Fitting a nanobody to the helices of a globin domain

A protein surface crowded with charges is awkward to bind. Each charged group that a binder covers gives up contact with water and needs something in return, while any nonpolar patch between them calls for a close fit. The target here, a globin domain-containing protein from Gammaproteobacteria, posed both problems.

Target sequence: MNTVALFNDSFEKCLHGRYSTFFERFYRNFEQRQPEVRRMFQGTDVQRRYDMFEESILILVDYSANGTASENLERLATLHTSKGATPEMFDEWMDALIQTLREVDPQFDDNAEFAWRDILSTGLEYLKNSARVAIQKSS

Starting nanobody: QVQLQESGGGLVEAGGSLRLSCLGSGLNIGGGNTGWFRQAPGKEREFVASINGRSSSTNYADSVKGRFTISRDNAKNTVYLQMSSLKPEDTAVYYCAGRSSDLRIVWGQGTQVTVSS

Residues are numbered sequentially along each chain, without an antibody numbering scheme. All structures and binding effects described here were computed, and none was measured.

The site was mostly helical, with the target's aromatic F114 lying among acidic D110, E113 and D118, and E125 farther along. The nanobody's CDR3 reached the target's N-terminus, its CDR1 met D118, and its CDR2 lay against S121 and E125. Each mutation was made on the running best, initially the starting nanobody.

The first trial changed R to N at position 104, in CDR3, and predicted affinity rose. The arginine had only grazed the target's M1 and N2. Asparagine packed against M1 and hydrogen-bonded to the backbone of N2, while the binder's D102 gained a backbone hydrogen bond to N2. A short amide probably suited the exposed backbone of this chain end. The mutation was carried forward.

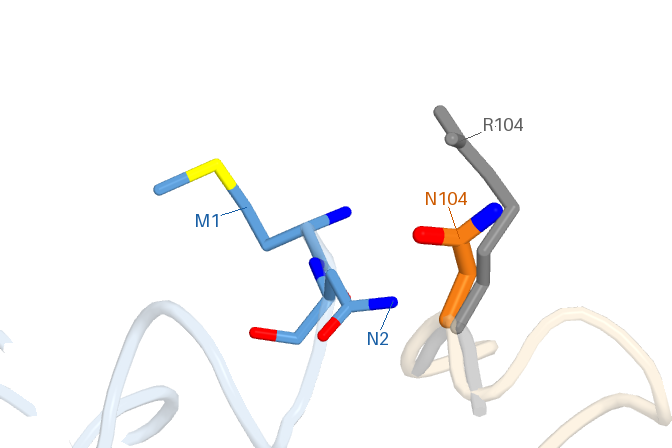
R to N at position 104 beside the target's M1 and N2, with the old side chain gray, the new one orange and target residues blue. Each close-up shows one of several predicted models, with close polar atoms joined by dashes; the text counts only contacts that most of the models share.

Changing R to E at position 99, also in CDR3, was computed to be unfavorable. R99 had packed against the target's T3 and F114 and formed a salt bridge with D118. The variant could not be placed reliably, but putting an acid beside D118 would plausibly turn attraction into repulsion.

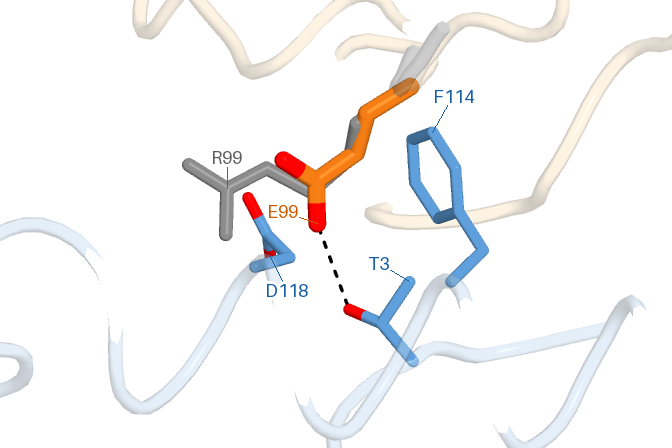
R to E at position 99, with the target's T3, F114 and D118.

With N to K at position 33, in CDR1, predicted affinity fell sharply. N33 had hydrogen-bonded to the target's S121 and the backbone of R117, and met D118 through packing and a backbone hydrogen bond. No dependable binding arrangement emerged for lysine. Although D118 offered an opposite charge, the long side chain may have fitted poorly or come too near R117.

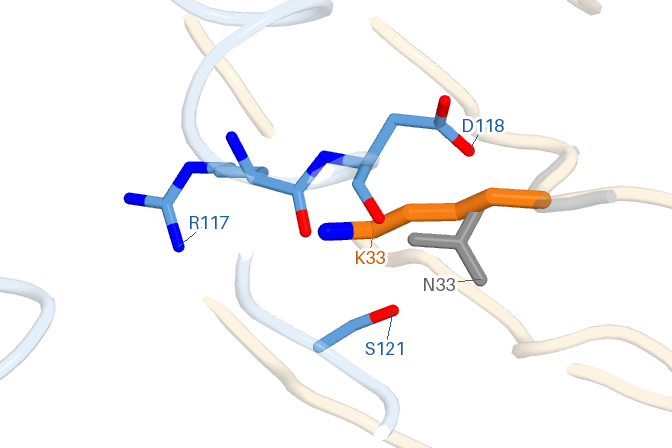
N to K at position 33, overlaid on the earlier pose, with the target's R117, D118 and S121.

The modelled interface deteriorated badly with S to I at position 57, in CDR2. Serine had rested against the target's E125 and hydrogen-bonded to it. The variant's position was uncertain, though a bulky, branched hydrocarbon was probably hard to accommodate beside that carboxylate.

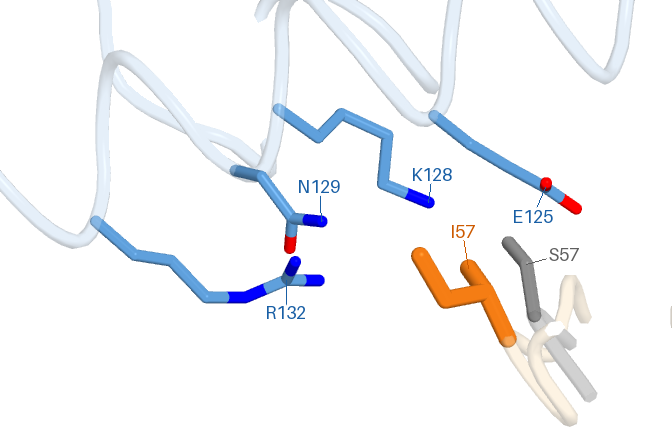
S to I at position 57, with the target's E125, K128, N129 and R132.

A to Y at position 97, in CDR3, was computed to be strongly unfavorable. Alanine's methyl group had packed against the target's F114, and the tyrosine variant found no convincing fit. Aromatic rings can pair well, but there was probably no room for another here.

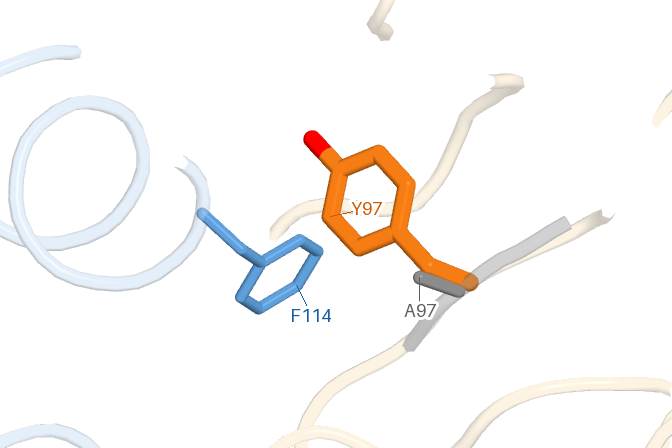
A to Y at position 97, overlaid on the earlier pose, with the target's F114.

Predicted affinity dropped steeply after I to M at position 105. This CDR3 isoleucine had packed against the target's T3, N111 and F114, with a hydrogen bond between its backbone and that of M1. The methionine's contacts could not be established. Since both residues are nonpolar, the result suggested that isoleucine's compact, branched shape mattered.

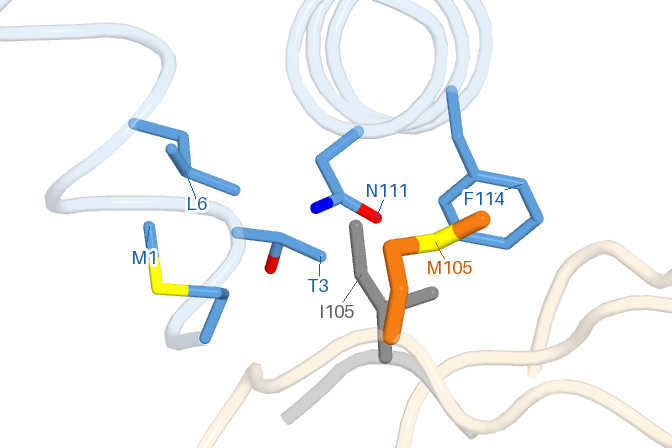
I to M at position 105, overlaid on the earlier pose, with the target's M1, T3, L6, N111 and F114.

The next trial put H in place of R at position 99, and the modelled interface deteriorated severely, leaving no trustworthy pose. Histidine is shorter and mostly neutral, so it probably could not reproduce arginine's salt bridge to the target's D118 while lying along T3 and F114. Like glutamate, it lacked both the reach and the steady positive charge.

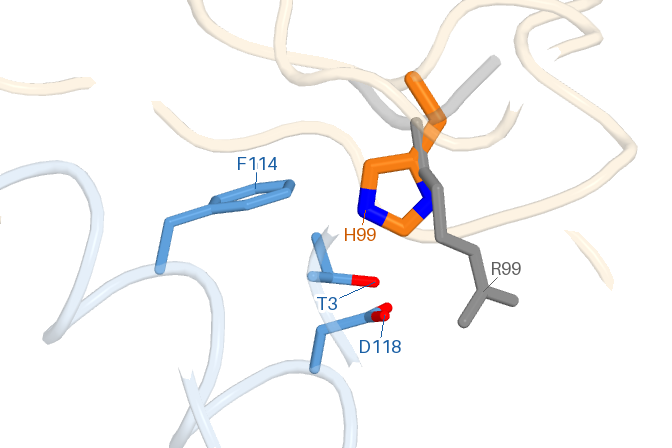
R to H at position 99, with the target's T3, F114 and D118.

I to Y at position 105 was also computed to be highly unfavorable. Isoleucine's snug contacts with the target's T3, N111 and F114 gave way to an unresolved placement. Together with methionine, the large ring pointed to a space that needed a particular shape.

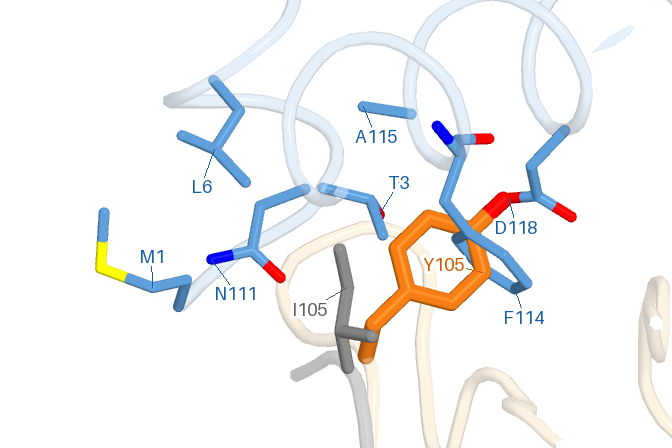
I to Y at position 105, overlaid on the earlier pose, with the target's M1, T3, L6, N111, F114, A115 and D118.

When S was changed to G at position 57, predicted affinity rose substantially. Glycine gave up the hydrogen bond to the target's E125 and scarcely met that residue, but the binder's N52 gained a hydrogen bond to T122. Removing the side chain may have let CDR2 settle better against the helix, which would also explain why isoleucine fared poorly. G57 joined N104 in the running best.

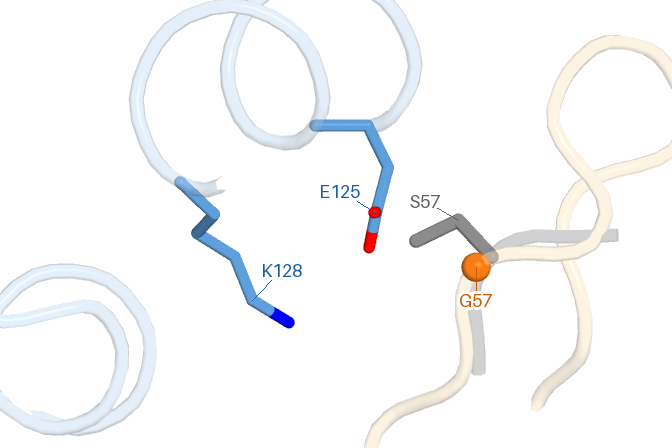
S to G at position 57, with the target's E125 and K128.

N to Y at position 104 brought a large fall in predicted affinity. Tyrosine packed against the target's M1 and N2 but lost asparagine's hydrogen bond to the N2 backbone. Farther away, a backbone hydrogen bond from the binder's T58 to the target's K128 also disappeared. As with the original arginine, a larger side chain seemed a poor substitute for a well-placed amide.

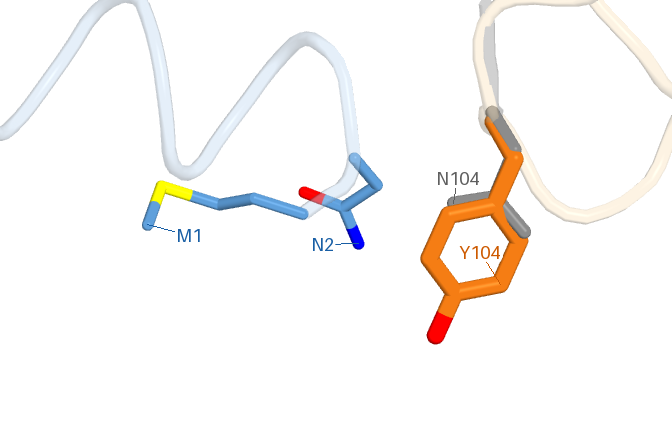
N to Y at position 104, with the target's M1 and N2.

R to M at position 54, in CDR2, left predicted affinity about the same. Arginine had packed against the target's T122, whereas methionine only brushed it, suggesting that this contact contributed little. The running best kept R54.

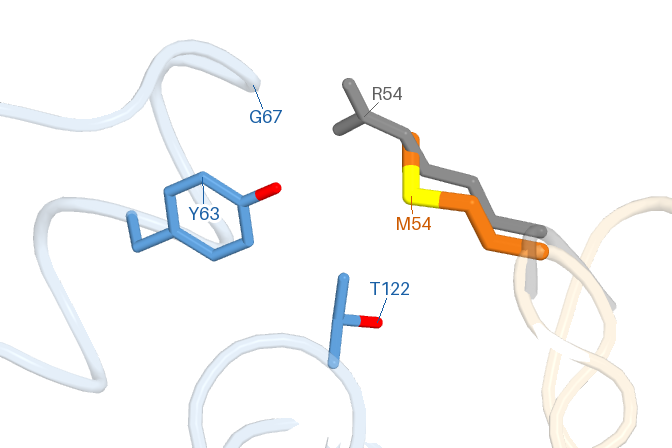
R to M at position 54, with the target's Y63, G67 and T122.

For D to V at position 102, in CDR3, the modelled interface deteriorated markedly. Aspartate had made only marginal contact with the target's N2 in the running best, and the valine variant had no reliable placement. The contacts did not explain so large a loss, though a change in loop shape was possible.

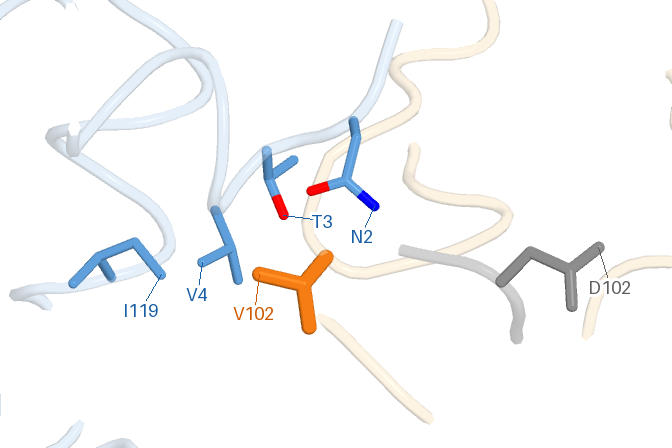
D to V at position 102, overlaid on the earlier pose, with the target's N2, T3, V4 and I119.

Replacing R with G at position 54 was computed to be roughly neutral. Glycine made no lasting target contact, and the binder's N52 lost its hydrogen bond to the target's T122. The binder's N33 traded its backbone hydrogen bond to D118 for one from its side chain. Position 54 again appeared tolerant, and the mutation was not kept.

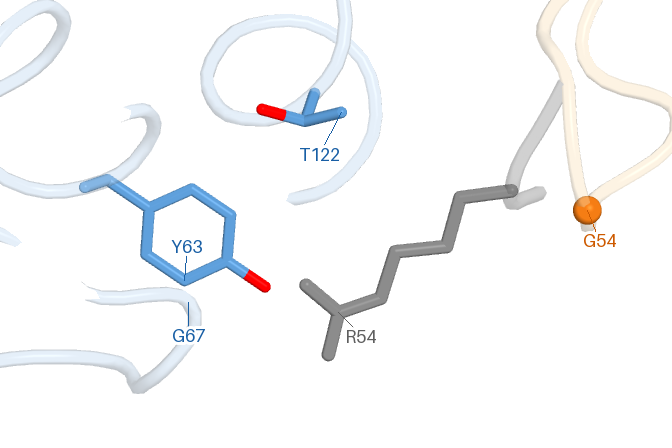
R to G at position 54, with the target's Y63, G67 and T122.

The modelled interface improved with N to I at position 33. Isoleucine gave up the hydrogen bond to the target's S121, retained the packing and backbone hydrogen bond with D118, and added packing against F114 and R117. Given the lysine result, this spot seemed to favor a compact, uncharged side chain, especially one able to cover nonpolar surface. I33 was carried forward.

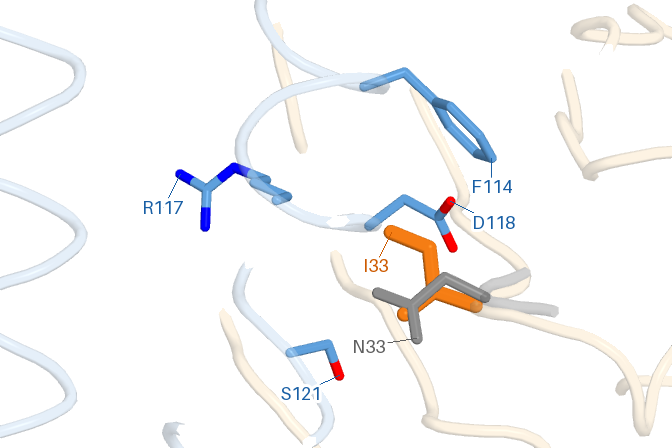
N to I at position 33, with the target's F114, R117, D118 and S121.

Predicted affinity fell a long way with G to Y at position 32, in CDR1. Glycine had been only just in contact with the target's D118, and the variant could not be positioned with confidence. That faint contact explained little, but the loop may have needed glycine's small size or flexibility.

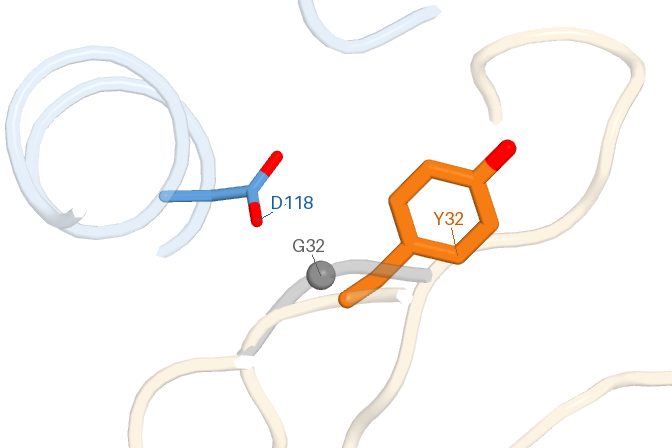
G to Y at position 32, overlaid on the earlier pose, with the target's D118.

The best design overall combined N to I at position 33, S to G at position 57 and R to N at position 104. Its predicted affinity was far above that of the start, and its interface was modelled with confidence.

Final nanobody: QVQLQESGGGLVEAGGSLRLSCLGSGLNIGGGITGWFRQAPGKEREFVASINGRSSGTNYADSVKGRFTISRDNAKNTVYLQMSSLKPEDTAVYYCAGRSSDLNIVWGQGTQVTVSS

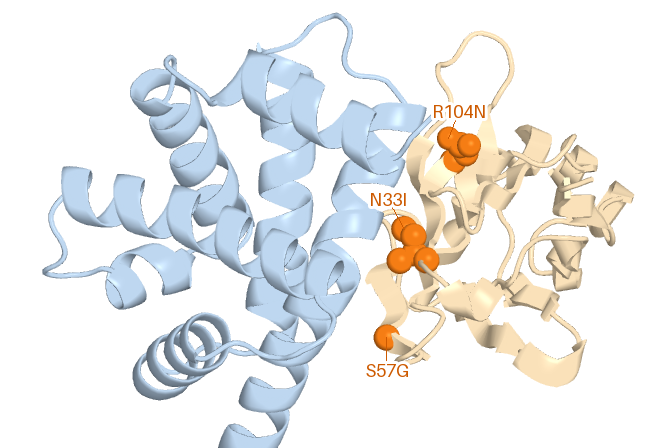
The final complex, with the target pale blue, the binder pale orange and side chains that differ from the start shown as orange spheres.

For this target, the predictions favored close packing around F114, supplied by a small A97, branched I33 and I105, and framework F37. They favored the binder's long, positive R99 opposite D118, a short amide at 104 against the target's N-terminal backbone, and glycine at 57 near E125, with N52 bonding to S121 and T122. The binder's R45 and D62 formed salt bridges with D110 and R33, and its F47, L103 and W107 added contacts, though none of these was varied.

Position 54 tolerated both replacements, whereas the predictions favored leaving G32 and D102 alone. They argued against tyrosine at 32, 97, 104 or 105, methionine at 105, lysine at 33, bulk at 57 and giving up the arginine at 99.